# Reading a nanobody interface with a Neobacillus EF-hand protein

The target is an EF-hand domain-containing protein from Neobacillus, and the sequence used here may be just one domain of it. The binder is a 123-residue nanobody, numbered sequentially rather than by an antibody scheme.

Target sequence: MIENNVLGFHKVCVYSLKMKPKEFVFIFAKNEQEANQFYKKTFQQMPMNCHEYYLDFKFTRGDGVISFREMRKEFESFPAIAGYFRR

Starting nanobody: QVQLQESGGGLVQAGGSLRLSCTASGRTGSIGLSGWFRQAPGKEREFVATVNASGDRTDYADSVKGRFTISRDNAKNTVYLQMNSLKPEDTAVYYCAAFGMFDGGGGGPTAYWGQGTQVTVSS

Predicted structure:
């Protein structure tokens, strides 16, 4: 039981899904198909594209630095929306 | 943290109108996208509408296009859903949602949900 949960987390990646020019959502999912399906269920539209993103990409959050790999640990279930981004 | 408070639900006859409001409090500057979702009994929650933080980009489910309008008043931290030409099929609990910028928080969740407000459309 515990080992299955650990193995399940290791298969979850992060995807960047383009909603519109300059607007994106990041989704944690097992693969591109699940990311696209979750996006479609959530927004009832297809994203313009979907790309696997680097889990170890680091960004400022609050007064600290975090990666998507570290952020993933904050979630109890997948797929899930990691966050919205606008350029 | 962001807290969302919905209001404006109620009972209305088919063909009627309602306006839902969703007021955000807390770290509202971290919100990048706001929206409305709904859930009818025995069904999965479904998307209704979204609006971005600046208010200039909106999206709608096909089932509500032309009848519902989402808008926001940033001075009041409030998002509205104007619902016109209501049908019995619009009967559901309506939930306000806000999606934070991926880099905008001090930890914790990136999706926030209100408690829901009931909309009942009678024939």
């Amino acid at each position: 039981m515990i080992e299955n949960n650990v193995l399940g987390f290791h298969k979850v990646c992060v995807y960047s899904l383009k909603m519109k020019p300059k607007e994106f959502v990041f989704i944690f999912a097992k693969n591109e198909q699940e990311a696209n399906q979750f996006y479609k269920k959530t927004f009832q539209q297809m994203p313009m594209n979907c790309h696997e993103y680097y889990l170890d990409f680091k960004f400022t959050r609050g007064d600290g630095v975090i990666s998507f790999r570290e952020m993933r640990k904050e979630f109890e279930s997948f797929p899930a929306i990691a966050g919205y981004f606008r350029r | 943290q962001v807290q969302l408070q919905e209001s404006g639900g109620g009972l209305v006859q088919a063909g009627g109108s309602l306006r839902l409001s969703c007021t955000a409090s807390g770290r509202t500057g971290s919100i990048g996208l706001s929206g409305w979702f709904r859930q009818a009994p025995g069904k999965e929650r479904e998307f209704v509408a979204t609006v971005n933080a600046s208010g200039d980009r909106t999206d709608y489910a096909d089932s509500v296009k032309g009848r519902f309008t989402i808008s926001r008043d940033n001075a009041k931290n409030t998002v509205y859903l104007q619902m016109n030409s209501l049908k019995p099929e619009d009967t559901a609990v309506y939930y306000c949602a806000a999606f934070g910028m991926f880099d905008g928080g001090g930890g914790g969740p990136t999706a926030y949900w209100g408690q829901g407000t009931q909309v009942t459309v009678s024939s």

The site combines strands, helices and loops. The nanobody's CDR3 lies along target strand residues I81 to F85, CDR2 meets the polar patch around target K20 and E23, and the framework rests against target T42 to Q44. All structures and binding effects here are computational estimates that experiments would have to confirm.

Each variant is compared with the parent, the best design up to that point. Mutations are always in the nanobody.

## 1. D103→S

D103→S underperforms in silico. In the parent, this CDR3 aspartate only grazes target F59 to G62, and the serine variant cannot be placed reliably on the target. Such faint contacts leave the loss unexplained.

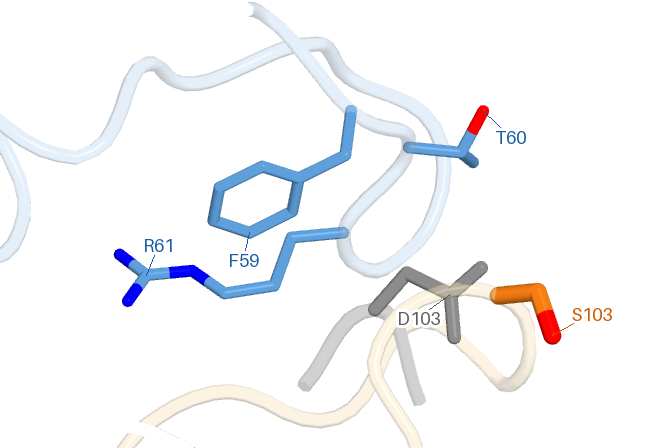
D103→S beside target F59, T60 and R61, with the old side chain in gray, the new one in orange and target residues in blue. Throughout, dashed lines are the polar contacts of just the one model drawn; the discussion ignores those that don't recur across predictions.

## 2. F99→W

F99→W is a poorer predicted binder. The CDR3 phenylalanine rests against target I81, whereas tryptophan yields no dependable model of the complex. Its larger ring system may not fit the available space.

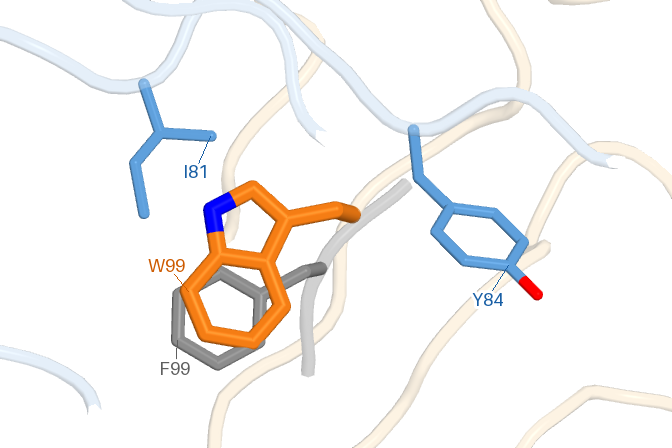
F99→W with target I81 and Y84.

## 3. L33→D + N52→L

L33→D + N52→L is predicted to destabilize the complex, and the binding mode becomes uncertain. CDR1's L33 packs against target Y84, while CDR2's N52 brushes target E23, Y84 and R86. A carboxylate is plausibly a poor substitute for leucine against an aromatic ring, but the two effects cannot be separated.

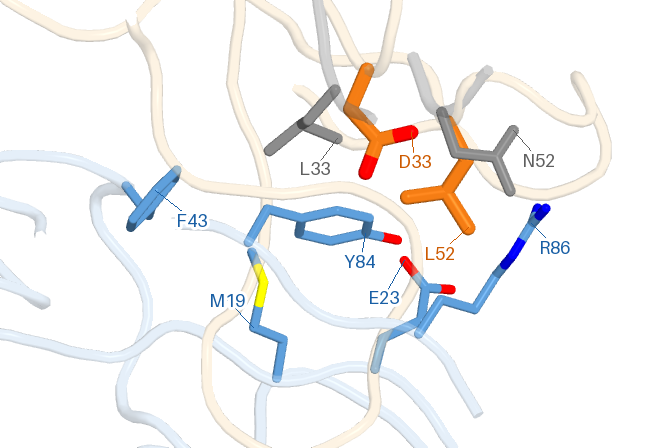
L33→D + N52→L overlaid on the parent's pose, with target M19, E23, F43, Y84 and R86.

## 4. F102→Q

F102→Q underperforms its parent in silico. This CDR3 phenylalanine sits in a pocket formed by target F26, F59, F68, G83 and F85, and makes a backbone hydrogen bond with target Y84. Glutamine gives no convincing pose, perhaps because its polar amide is costly to bury among those rings.

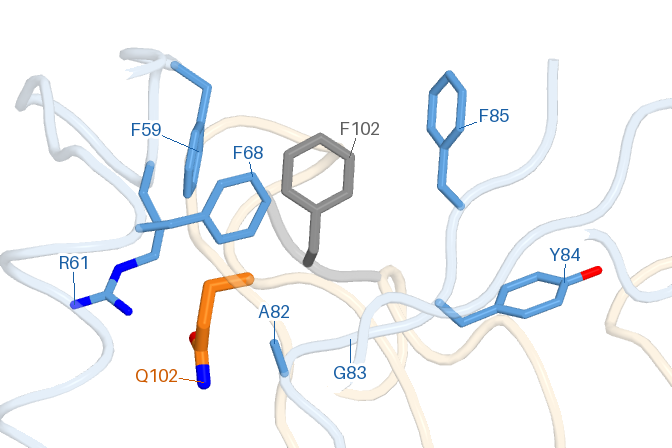
F102→Q overlaid on the parent's pose, with target residues including F59, F68, Y84 and F85.

## 5. D103→P

With D103→P, the nanobody is a poorer predicted binder. The aspartate's light contact with target F59 to G62 gives way to an uncertain placement. Proline restricts the backbone and lacks an amide hydrogen, either of which could disturb CDR3.

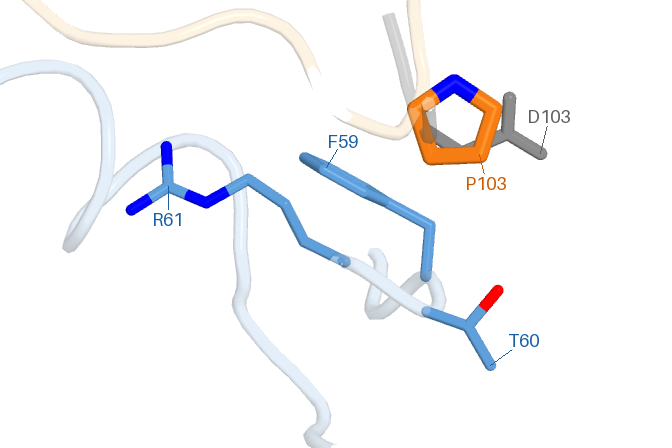
D103→P next to target F59, T60 and R61.

## 6. T110→M

T110→M is predicted to destabilize the complex. The CDR3 threonine packs against target A82 and hydrogen-bonds to the backbone of target I81 and A82. Methionine is longer and has no hydroxyl, which may be why no reliable arrangement emerges.

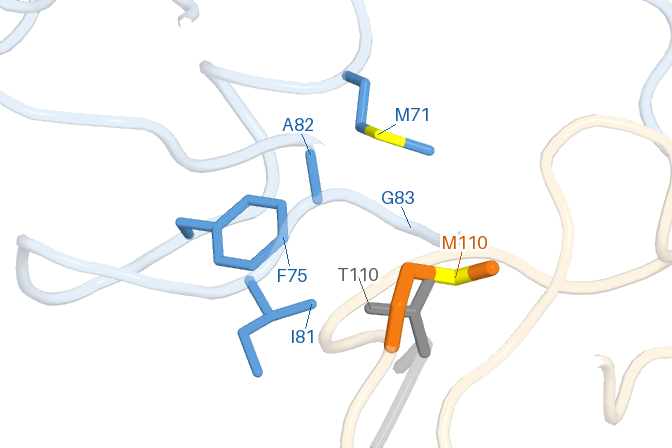
T110→M among target M71, F75, I81, A82 and G83.

## 7. T58→E + D103→Q

T58→E + D103→Q underperforms in silico, with no trustworthy pose. CDR2's T58 only skims target K20, and the nanobody's D103 is similarly peripheral. A glutamate near a lysine might look attractive, but proximity does not guarantee a salt bridge. The contacts do not reveal which mutation is responsible.

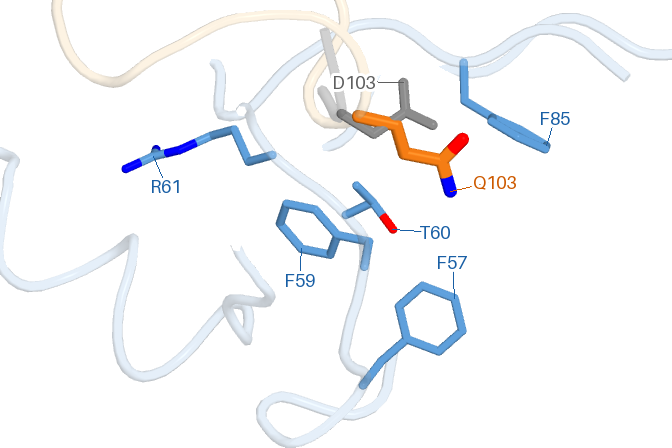
D103→Q with target F57, F59, T60, R61 and F85.

## 8. G108→D

G108→D makes a poorer predicted binder. This CDR3 glycine scarcely reaches target R61 and E74, and with aspartate the docking is unresolved. Lost loop flexibility or repulsion from E74 could contribute, though the contacts establish neither.

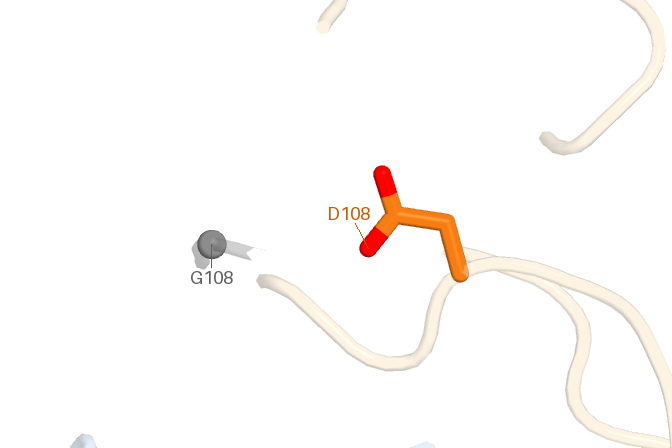
G108→D overlaid on the parent's pose, with no target residue near enough to draw.

## 9. R57→K

R57→K is predicted to destabilize the complex. The CDR2 arginine packs against target E23, forms a salt bridge with it and hydrogen-bonds to the backbone of target P21. Lysine keeps the charge, yet its variant has no well-defined pose. Arginine's broad guanidinium group may be needed to serve both partners at once.

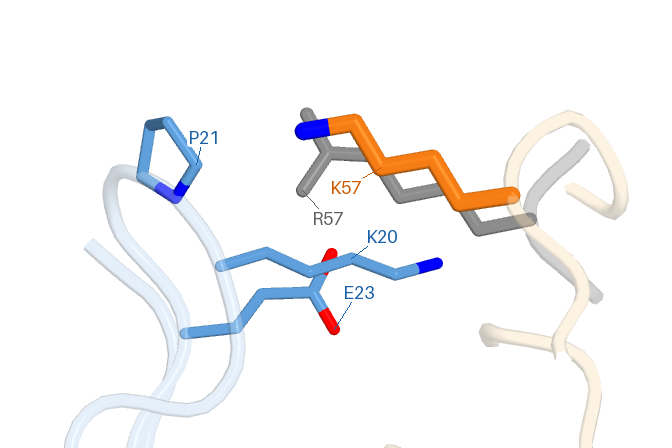
R57→K with target K20, P21 and E23.

## 10. F102→L

F102→L outperforms the parent in silico by a wide margin and becomes the new parent. Leucine keeps the packing against target F26, F59, F68 and G83, along with the backbone hydrogen bond to target Y84. It gives up contact with target F85 but reaches target M71 and A82. Taken with the glutamine result, this suggests a pocket that favors nonpolar side chains and fits a branched one better than a flat ring.

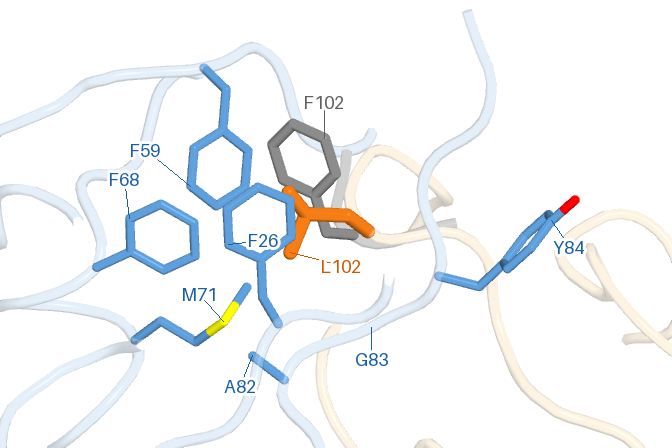
F102→L amid target F26, F59, F68, M71, A82, G83 and Y84.

## 11. M101→D + G107→R

M101→D + G107→R is predicted to stabilize the complex, and both CDR3 mutations carry forward. In this parent, M101 only brushes target G83 and Y84, as does its replacement. G107 hardly contacts target R61 and E74, whereas arginine packs against E74 and forms a salt bridge with it.

Elsewhere, the nanobody's framework R45 gains a hydrogen bond to the backbone of target K41, and its D103 gains a backbone hydrogen bond with target G62. The salt bridge is an appealing explanation, but this pair alone cannot assign the credit.

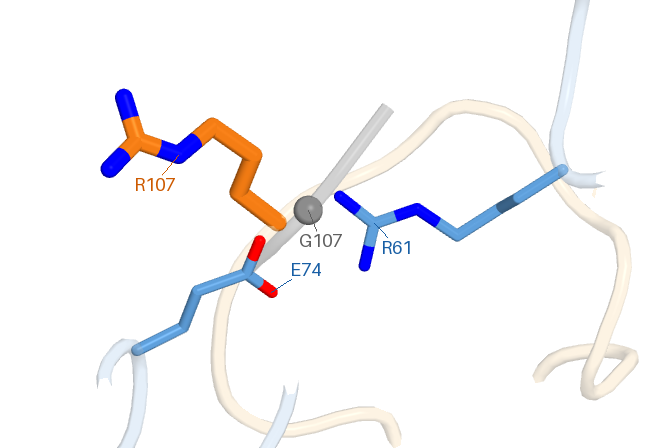
G107→R near target R61 and E74.

## 12. L33→W + G105→S

L33→W + G105→S is a much poorer predicted binder and cannot be docked with confidence. The nanobody's L33 now packs against target M19 as well as Y84, while CDR3's G105 lightly touches target R61 and G62. Tryptophan could crowd the first spot, or serine could restrict the loop at the second.

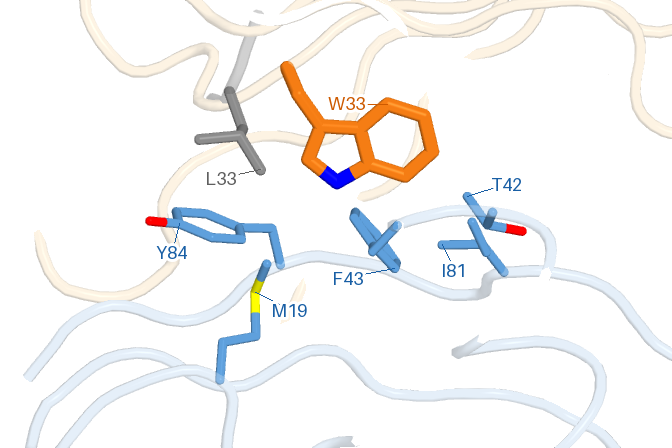
L33→W with target M19, T42, F43, I81 and Y84.

## 13. R107→S

R107→S underperforms in silico. Serine still grazes target E74, but the arginine's packing and salt bridge are gone. Because the nanobody's D101 stays in place, this variant isolates a contribution from arginine, probably through its reach and positive charge.

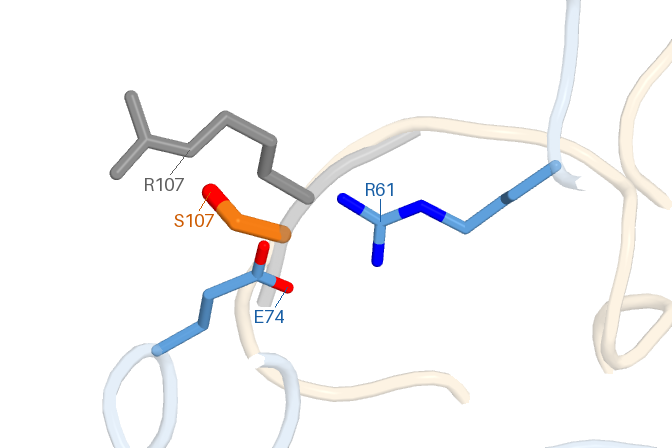
R107→S near target R61 and E74.

## 14. L33→R + L102→A

L33→R + L102→A is predicted to destabilize the complex severely, leaving no credible pose. Arginine brings a charge to the spot where leucine meets target M19 and Y84. Alanine is probably too small to fill the pocket lined by target F26, F59, F68 and M71. Either change could account for the loss.

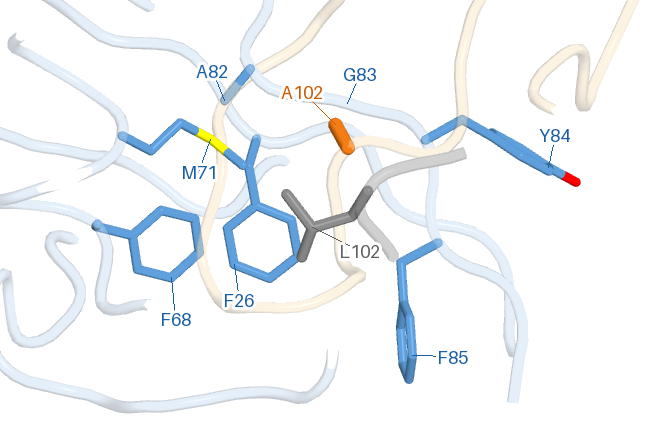
L102→A overlaid on the parent's pose, with target residues including F26, F68, M71 and F85.

## 15. D59→E + G105→K

D59→E + G105→K underperforms badly in silico, and its placement is unclear. At the start, CDR2's D59 makes a salt bridge with target K20 and a hydrogen bond with target Q45, but in this parent it only skims them. Lysine at nanobody position 105 replaces a flexible glycine and might repel target R61. The sparse contacts do not explain so large a drop.

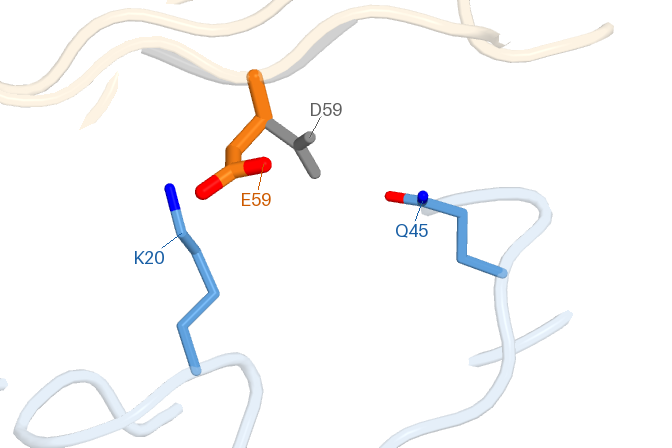
D59→E overlaid on the parent's pose, with target K20 and Q45.

## 16. D103→L

D103→L is a far better predicted binder and is kept. Leucine preserves the backbone hydrogen bond with target G62 and adds packing against target F59 and F85. The nanobody's L102 also gains contact with F85. Its T110 picks up packing against target F75 and I81 while losing the hydrogen bond to target A82.

Serine, proline and glutamine (the last in a pair) all fare worse than aspartate here, although in an earlier parent. A reasonable inference is that the gain needs a nonpolar side chain long enough to reach the rings, on a backbone still free to hydrogen-bond.

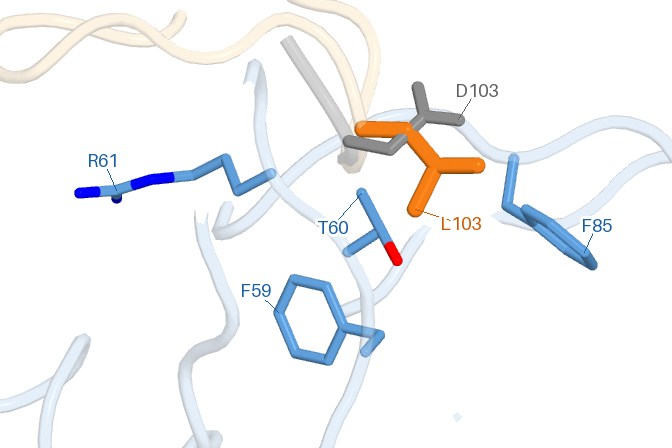
D103→L beside target F59, T60, R61 and F85.

## What this target wants from a binder

The best design overall is M101→D + F102→L + D103→L + G107→R. It far outperforms the starting nanobody in silico and has a confidently modelled interface.

Final nanobody: QVQLQESGGGLVQAGGSLRLSCTASGRTGSIGLSGWFRQAPGKEREFVATVNASGDRTDYADSVKGRFTISRDNAKNTVYLQMNSLKPEDTAVYYCAAFGDLLGGGRGPTAYWGQGTQVTVSS

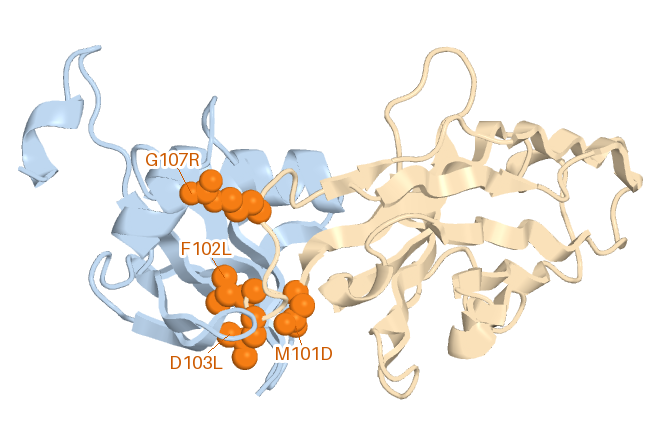
The whole final complex, with the target in pale blue, the nanobody in pale orange and the mutated side chains as orange spheres.

The predictions favor a hydrophobic CDR3 core. Leucine at nanobody position 102 fills the pocket around target F26, F59, F68 and M71, and leucine at 103 covers target F59 and F85. Backbone hydrogen bonds tie nanobody G100 and L102 to target Y84, and nanobody L103 to target G62.

Around that core, the models favor keeping phenylalanine at nanobody position 99 against target I81, threonine at 110 bonding to that residue's backbone, and arginine at 57 for target P21 and E23. Arginine is also preferred at 107, though the final model shows it packing against target E74 without the salt bridge. Nanobody L33 looks worth keeping against target M19 and Y84, but it is only ever changed in pairs. The nanobody's D101 has no demonstrated benefit of its own.

The predictions argue against a polar residue at nanobody position 102, serine or proline at 103, extra bulk at 99 or 110, lysine at 57 and aspartate at 108. Alanine at 102 and replacements for G105 are also suspect, though that evidence comes only from double mutants.